# Side-chain substitutions in a minibinder against a DUF4136 protein

The site on this DUF4136 domain-containing protein from Flavobacteriales poses a problem of mixed chemistry. Its strands, helix and loops set hydrophobic side chains beside both acidic and basic ones, so a binder must cover nonpolar surface while accommodating charges of either sign.

Target sequence: MLKKILLLAFFGSLTFINAQEKDLLNVPNPIDFNGTEFYLIRAEQRSKTLFQQQYLPKDEELEKFNQIFEYTFLNKEIDIENAVRQKVEMVQEKQKEDKYAKVNVSESPDGSEYIVDYYISESPANGDSFVEYDIFRFKKFDNGTQKSFLMVNYGKRIYGDPKSAVKILAKQRDPLMTAMIEYKIPEIKVQTATTGSK

Starting minibinder, 89 residues: MPPRRNDFLEDLLEVIEDLGDPEVARRLRESPNAGGLIAALREARERRERDPDIRIEDFEVVFRGGPRGEEVVGIYTAEEAEAARRRLR

The predicted pose of the binder on its target:
């Protein structure tokens, strides 16, 4: 049982799944963000109403990447302020052990969206240390028949010395925030949720 | 292939949504993001990865009282949850 799951996950993390991944949300592929094209590498229905799509630049892999772009769509109404709070609290818990962890919350001028952006550092047992800067954009939808929730996020990692990595990422924060604020989210449309598992 | 940074909130949303119990969902949302909730969500996801026949609706959330309100002890199958609750009494 575990070996079957590992074998599927192993082949799924190679290039074959990238070539065969089918968009579940009607999101363009590739995504253009801040001058980089991001290609769909994983599309997954994680629950009855929860969908995740992950995109990487050409020649990058989920196991080790410099930049990632993601959609997380819940086809159900939630309390968006509570979701923002939970993300903030995750970073605050990380701050207890990670001196590079910092979080900021922004609200759009018209009050319809939230952005949570943060730094974290990781030192994995089997891999290089890195600092990651993430921008999460939180948005509610109402298409007349269904209320739903979307997170769109961009992440950037710099491997190596964390002090140097944070310095570089901090210089890039403002342009990346502008790019996320200006990013045009397409009309989300769930396509083949029940028959296309995997 | 370790899962990454989106696992916590995505895992939380997945559990809240698929359990289908508004009171448990409220209690999970209000639970502090202490190590217990984060670890419970990671463990539940890993268990489903090991056994794809397990669905979120097969899990129960075990809470205990704490100085800052209810804390998550774990997210378990029914048999494990019963055992965990007995140990807390």
């Amino acid at each position: 049982m575990l070996k079957k799951i590992l074998l599927l996950a192993f082949f799924g993390s190679l290039t074959f799944i990238n070539a065969q991944e089918k968009d579940l949300l009607n999101v363009p592929n590739p995504i253009d963000f801040n001058g980089t094209e991001f290609y769909l590498i994983r599309a997954e229905q994680r629950s009855k109403t929860l969908f995740q799509q992950q995109y990487l630049p050409k020649d990058e892999e989920l196991e080790k990447f410099n930049q990632i772009f993601e959609y997380t769509f819940l086809n159900k109404e939630i309390d968006i302020e509570n979701a923002v709070r939970q993300k903030v609290e995750m970073v605050q818990e990380k701050q207890k052990e990670d001196k590079y962890a910092k979080v900021n919350v922004s609200e759009s001028p018209d009050g319809s969206e939230y952005i949570v952006d943060y730094y974290i550092s990781e030192s994995p047992a089997n891999g290089d240390s890195f600092v990651e800067y993430d921008i999460f954009r939180f948005k509610k939808f109402d298409n007349g028949t269904q209320k739903s929730f979307l997170m769109v996020n961009y992440g950037k990692r710099i491997y190596g010395d964390p002090k140097s990595a944070v310095k570089i990422l901090a210089k890039q924060r403002d342009p990346l925030m502008t790019a996320m604020i200006e990013y045009k989210i397409p009309e989300i449309k769930v396509q083949t949720a029940t028959t296309g598992s995997k | 292939m370790p899962p990454r940074r989106n696992d916590f909130l995505e895992d939380l949303l997945e559990v809240i949504e698929d359990l289908g119990d508004p009171e448990v969902a409220r209690r999970l949302r209000e639970s502090p993001n202490a190590g217990g909730l984060i670890a419970a969500l990671r463990e539940a996801r890993e268990r489903r990865e090991r056994d794809p026949d397990i669905r979120i609706e097969d899990f129960e959330v075990v809470f205990r009282g704490g100085p800052r309100g209810e804390e998550v002890v774990g997210i378990y199958t029914a048999e494990e949850a019963e055992a965990a609750r007995r140990r807390l009494r």

All structures and binding effects here are computed predictions, with no experimental measurement behind them.

In the starting design, the binder's first helix places Leu9 against target Lys87, Phe138 and Met151, while its Glu10, Asp11 and Glu14 pair with target Arg46. Each design below makes one substitution in the reference, the best design so far, beginning with this sequence.

## 1. Glu17 to Asp

Glu17, in the binder's first helix, hydrogen-bonds to target Thr49 and lies against Leu74 and Lys76. With Asp here, the design scores above the reference and replaces it. Asp17 hydrogen-bonds to target Ser47 and Thr49 and to the backbone of Lys48 and Thr49, and forms a salt bridge with Lys76. The shorter side chain probably holds its carboxylate where this loop can better surround it.

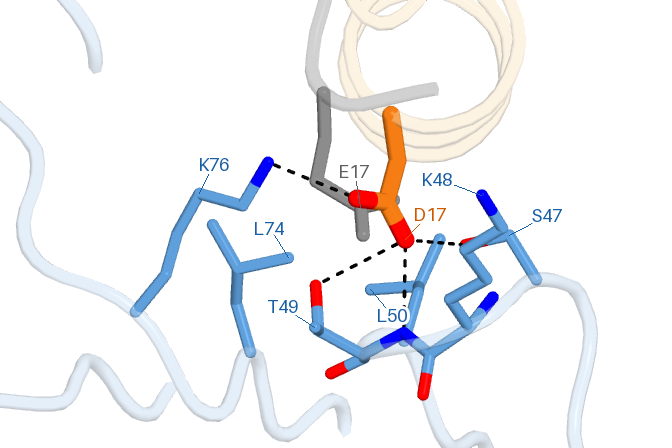
Glu17 to Asp, with the old side chain gray, the new one orange, and target residues including Ser47, Thr49 and Lys76 blue. The close-ups each come from a single predicted structure, whose polar contacts are dashed; the text goes by what most predictions agree on, which may be fewer bonds.

## 2. Pro32 to Tyr

Pro32 sits in a binder loop, only grazing target Arg85 and Glu89. The Tyr design is a far poorer predicted binder, and its placement on the target is uncertain. Such marginal contacts do not explain the loss, although proline's restricted backbone may help shape the loop.

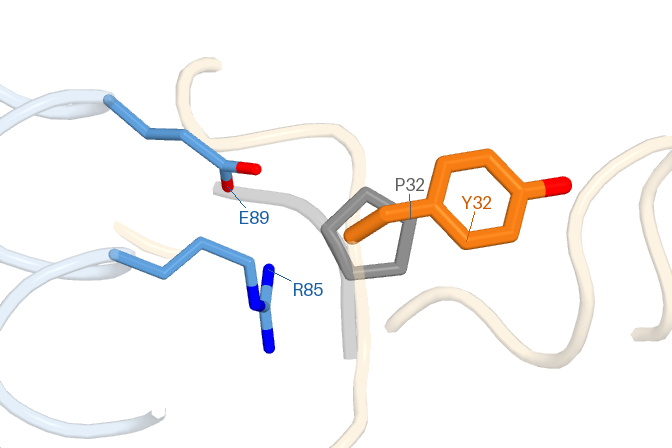
Pro32 to Tyr beside target Arg85 and Glu89.

## 3. Arg5 to Asn

From the binder's N-terminal loop, Arg5 forms salt bridges with target Glu70, Glu132 and Asp134 and rests on Phe65 and Ile68. Substituting Asn gives a design that scores far below the reference. No reliable bound arrangement emerges, so the cause could be the loss of charge pairing or an effect of Asn itself on the loop.

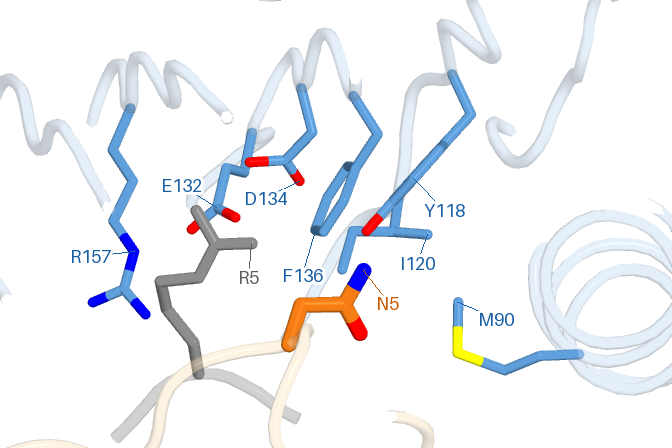
Arg5 to Asn, laid onto the reference pose, with target residues including Glu132, Asp134 and Arg157.

## 4. Glu14 to Tyr

Binder Glu14 lies along target Arg46 and makes a salt bridge with it from the first helix. Tyr yields a much poorer predicted binder, whose contacts cannot be assigned with confidence. The aromatic ring may be too bulky here, an effect this design cannot separate from removal of the charge.

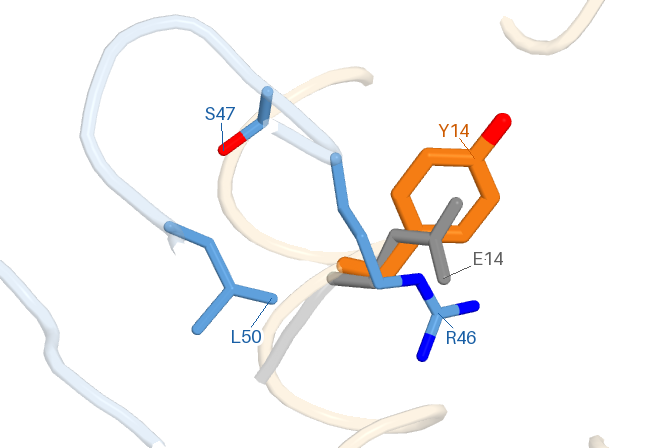
Glu14 to Tyr near target Arg46, Ser47 and Leu50.

## 5. Leu12 to Glu

Leu12, also in the binder's first helix, leans against target Gln86. The Glu design scores far below the reference and has no dependable modelled position on the target. A plausible reason is the cost of drawing a carboxylate out of water into a space that suits a hydrocarbon side chain.

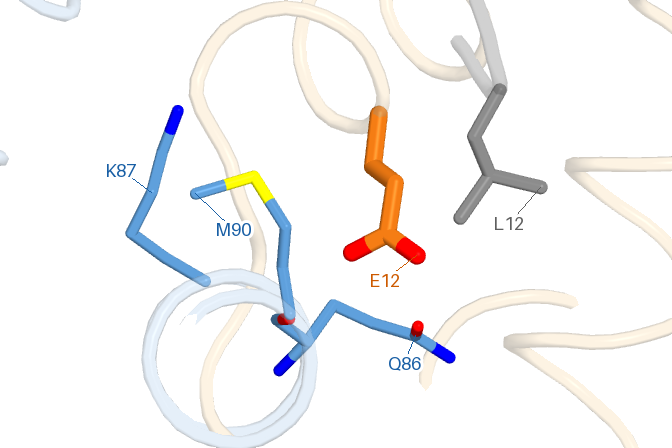
Leu12 to Glu, overlaid on the reference pose, with target Gln86, Lys87 and Met90.

## 6. Leu37 to Tyr

In the binder's third helix, Leu37 makes only slight contact with target Gln86. Placing Tyr here produces a far poorer predicted binder, with the geometry of the complex unresolved. There is little direct contact to lose, so the large ring may instead crowd the interface or the binder's own helices.

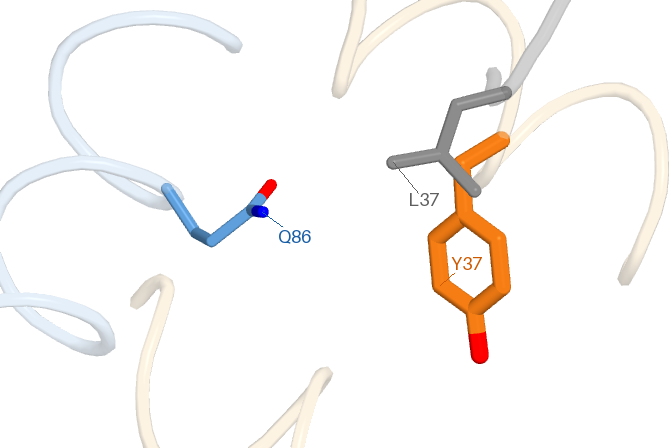
Leu37 to Tyr, superimposed on the reference pose, beside target Gln86.

## 7. Arg4 to Pro

Arg4, in the binder's N-terminal loop, brings its positive charge close to target Arg42. The Pro design scores about level with the reference, which is retained. Pro4 rests against target Arg42, and binder Asp17 gains contact with target Leu74. Relieving this repulsion seems to matter little, perhaps because water already screens it.

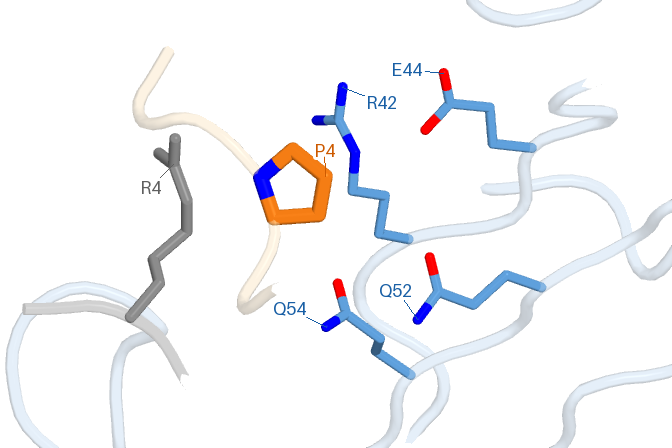
Arg4 to Pro, with the earlier binder laid onto the new pose, near target Arg42, Glu44, Gln52 and Gln54.

## 8. Asp18 to Ala

Asp18, in the binder's first helix, just brushes target Ser47. With Ala, the design scores far above the reference, and the substitution is carried forward alongside Asp17.

Ala18 has equally little contact with target Ser47, but the interface shifts elsewhere. Binder Arg4, Glu14 and Asp17 gain packing against target Arg46, Leu50 and Lys76, respectively, while binder Leu9 and Leu12 lose theirs against target Ala83 and Gln86. These exchanges do not clearly explain so large a gain. Ala favors a helix more than Asp does and removes a charge from an acidic stretch, so it may steady the helix that presents Asp17.

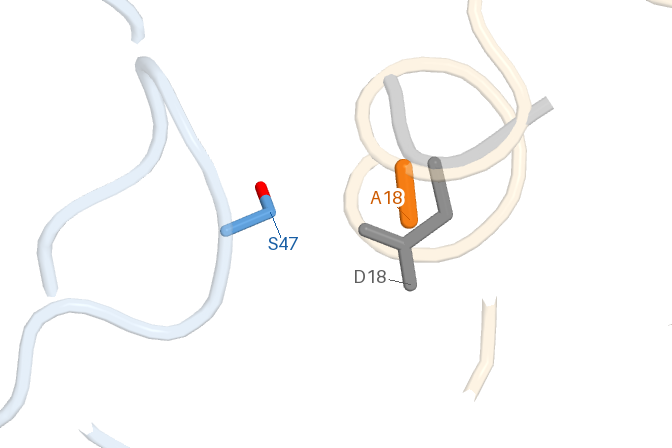
Asp18 to Ala beside target Ser47.

## 9. Arg29 to Leu

Arg29, in the binder's second helix, contacts target Asn82 and hydrogen-bonds through its backbone to Arg85. The Leu design is a better predicted binder and becomes the reference.

Leu29 settles against target Ile78, Asn82 and Ala83, and its backbone bonds to Arg85 and Gln86. The backbones of binder Glu30 and Ser31 also engage target Arg85, and binder Leu13 reaches target Phe149, although binder Asp17 loses its packing against target Lys76. Removing a positive charge near target Arg85 may let this segment sit closer.

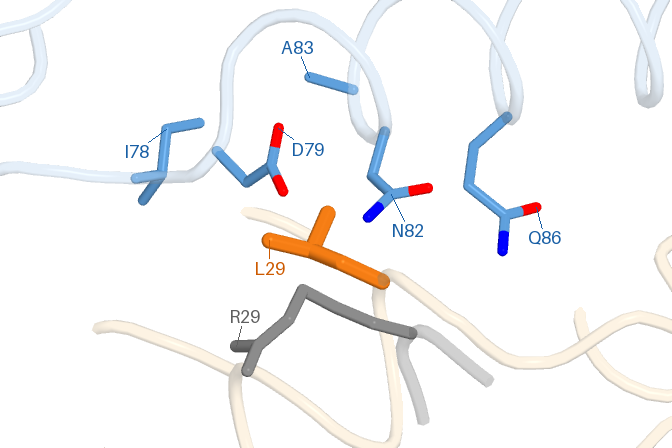
Arg29 to Leu among target Ile78, Asp79, Asn82, Ala83 and Gln86.

## 10. Arg5 to Ala

Binder Arg5 still pairs with target Glu70, Glu132 and Asp134 and touches Phe65 and Ile68, while lying near the like charge of Arg157. The Ala design scores about the same as the reference and is not adopted.

Ala5 only skims target Met90, Ile120 and Glu122. However, binder Arg4 leaves target Arg42 and Arg46 to meet Phe65 and pair with Glu70, which may compensate. Arg5 is thus dispensable in this background. The contrast with Asn could reflect either the side chain or the substitutions adopted since.

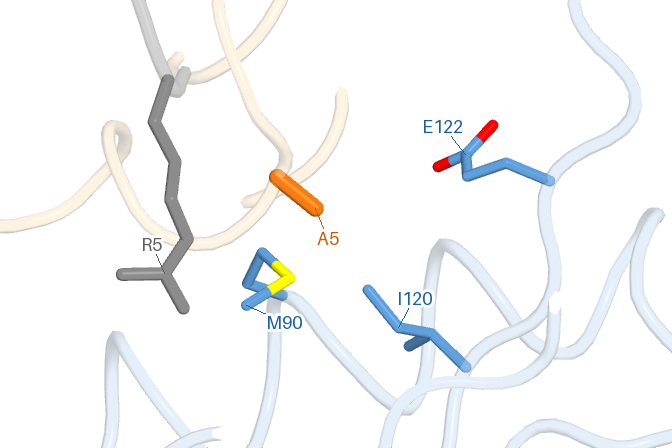
Arg5 to Ala, with the earlier binder overlaid on the new pose, near target Met90, Ile120 and Glu122.

## 11. Pro2 to Arg

Near the binder's N-terminus, Pro2 rests on target Glu63. Arg makes neither a better nor a poorer predicted binder, and the reference stands. Arg2 scarcely reaches target Arg42, and binder Pro3 also loses contact with target Glu63, suggesting that this terminal packing contributes little.

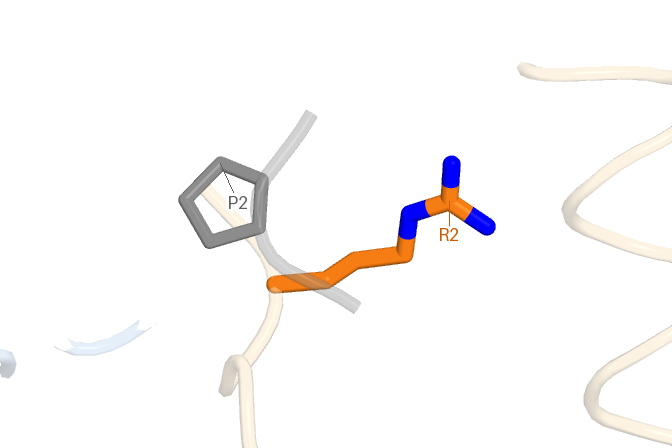
Pro2 to Arg, with the earlier binder laid onto the new pose and no target residue near enough to draw.

## 12. Leu37 to Gln

Binder Leu37 now sits at the fringe of target Gln86 and Met90. The Gln design scores on a par with the reference, so Leu stays. Gln37 lightly touches target Gln86, and binder Asp7 loses contact with target Phe136. Tolerance of a polar side chain points to bulk or shape as the difficulty with Tyr, though that design had an earlier background.

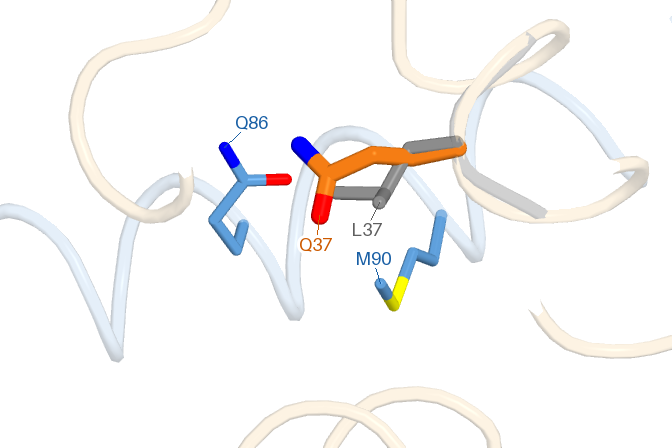
Leu37 to Gln near target Gln86 and Met90.

## 13. Leu12 to Ile

In the current reference, binder Leu12 makes only glancing contact with target Gln86 and Met90. Its isomer Ile gives a comparable predicted binder and is not carried forward. Ile12 fits against target Met90, while the backbone of binder Ser31 loses its hydrogen bond to target Arg85. Taken with the Glu design, this suggests that nonpolar character matters more than exact branching.

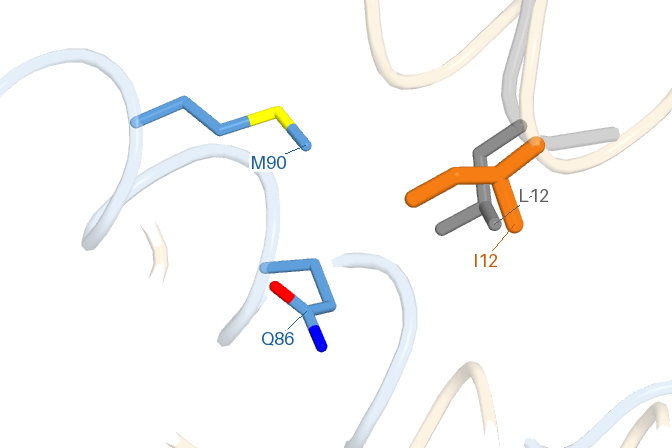
Leu12 to Ile beside target Gln86 and Met90.

## 14. Glu14 to Val

Binder Glu14 now lies against target Leu50 as well as its salt-bridge partner, Arg46. With Val, the design scores roughly even with the reference, which is kept. Val14 preserves the packing without the salt bridge, and binder Asp7 loses contact with target Phe136. The charge appears optional here, so Tyr may have suffered from its size or from a less tolerant background.

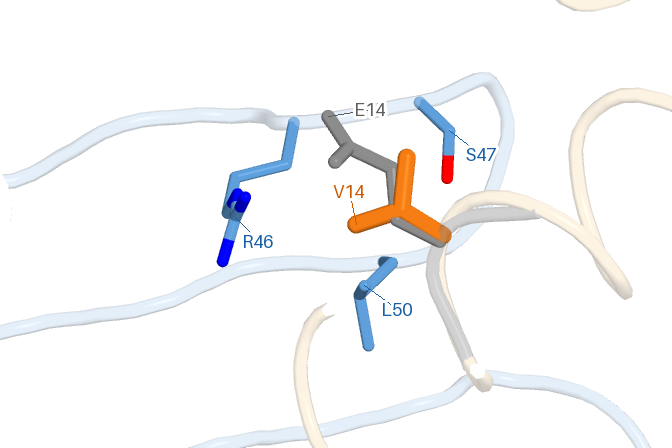
Glu14 to Val with target Arg46, Ser47 and Leu50.

## 15. Leu29 to Tyr

Binder Leu29 covers target Ile78, Asn82 and Ala83, with its backbone bonded to Arg85 and Gln86. The Tyr design is about as good a predicted binder, leaving the reference unchanged. Tyr29 covers the same residues and hydrogen-bonds to the backbone of target Asp79 and Ala83, while its own backbone bonds to Asn82 and Gln86. Losses elsewhere, including the backbone bond from binder Leu28 to target Gln86, may offset the additions.

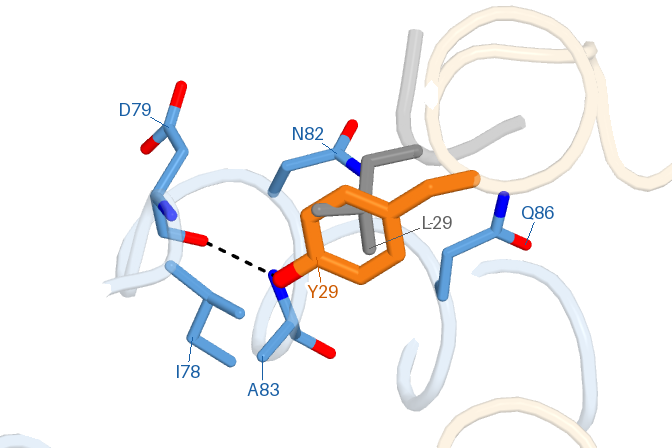
Leu29 to Tyr among target Ile78, Asp79, Asn82, Ala83 and Gln86.

## 16. Leu29 to Gln

This substitution puts an amide where binder Leu29 meets target Ile78, Asn82 and Ala83. The design scores close to the reference and does not replace it. Gln29 contacts target Asp79 and Asn82, hydrogen-bonds to the Asp79 backbone and keeps its own backbone bonds, while binder Glu30 and Ser31 lose theirs to the target. Since Leu, Tyr and Gln fare alike, the earlier gain probably owes more to removing Arg than to hydrophobic packing.

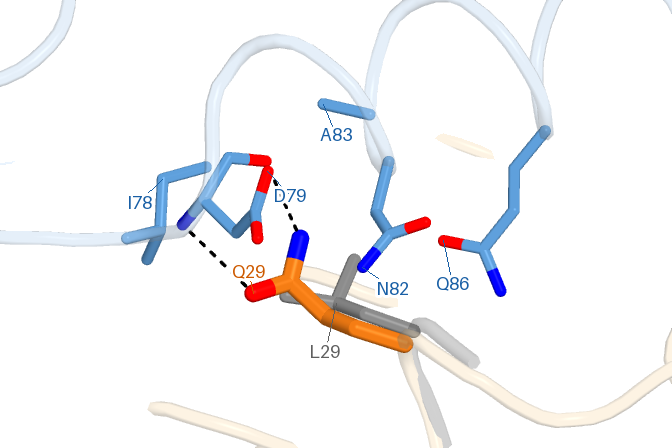
Leu29 to Gln with target Ile78, Asp79, Asn82, Ala83 and Gln86.

## 17. Glu10 to Asn

Glu10, in the binder's first helix, pairs with target Arg46 and hydrogen-bonds to Gln52 and Thr72, but sits near the like-charged Glu70. The Asn design scores much like the reference and is not retained. Asn10 keeps only the bond to target Thr72, and binder Asp7 loses contact with target Phe136. Lost attraction and relieved repulsion may roughly cancel.

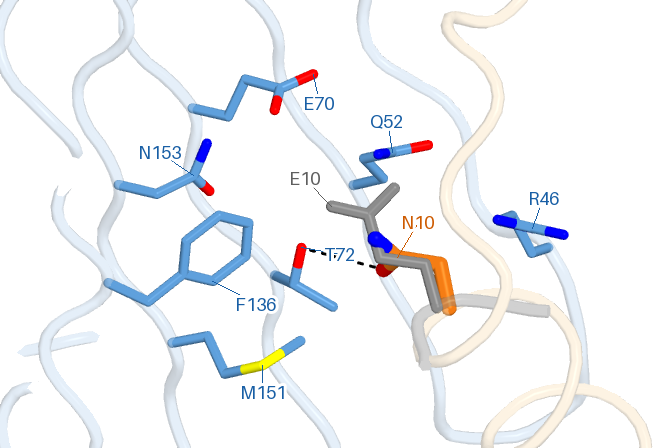
Glu10 to Asn with target residues including Arg46, Gln52, Glu70 and Thr72.

## The resulting design and what the predictions favor

The best design combines Glu17 to Asp, Asp18 to Ala and Arg29 to Leu. It is a far better predicted binder than the start, with a confidently modelled interface.

Final sequence: MPPRRNDFLEDLLEVIDALGDPEVARRLLESPNAGGLIAALREARERRERDPDIRIEDFEVVFRGGPRGEEVVGIYTAEEAEAARRRLR

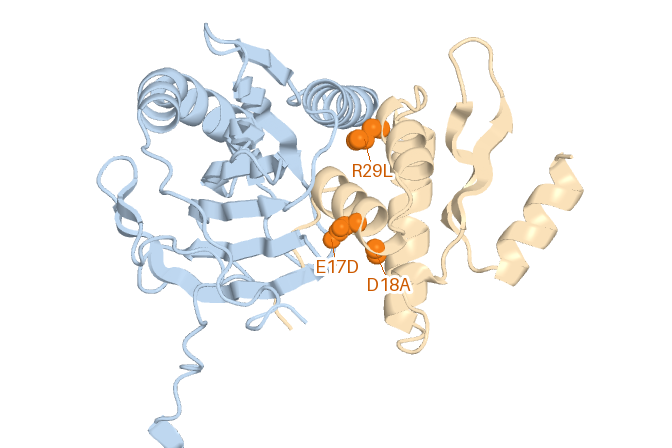
The whole final complex, with the target pale blue, the binder pale orange and side chains that differ from the start as orange spheres.

The predictions favor a short carboxylate at binder position 17, where it meets target Ser47 to Leu50 and Lys76. Beside it they strongly favor Ala over Asp at position 18, despite minimal contact. At position 29 they favor an uncharged side chain, with Leu, Tyr and Gln serving similarly in a segment whose backbone bonds to the target helix around Arg85 and Gln86. Binder Phe8, Leu9 and Leu13 cover target Met90, Phe138, Phe149 and Met151 and appear to form the hydrophobic center, although no substitution tests them.

The salt bridges from binder positions 5, 10 and 14 are individually replaceable in the final background, by Ala, Asn and Val respectively. The predictions favor keeping an aliphatic residue at position 12 and Pro at 32. On the evidence of an earlier background, they also favor avoiding Asn at 5, Glu at 12, and the bulky ring of Tyr at 14, 32 or 37.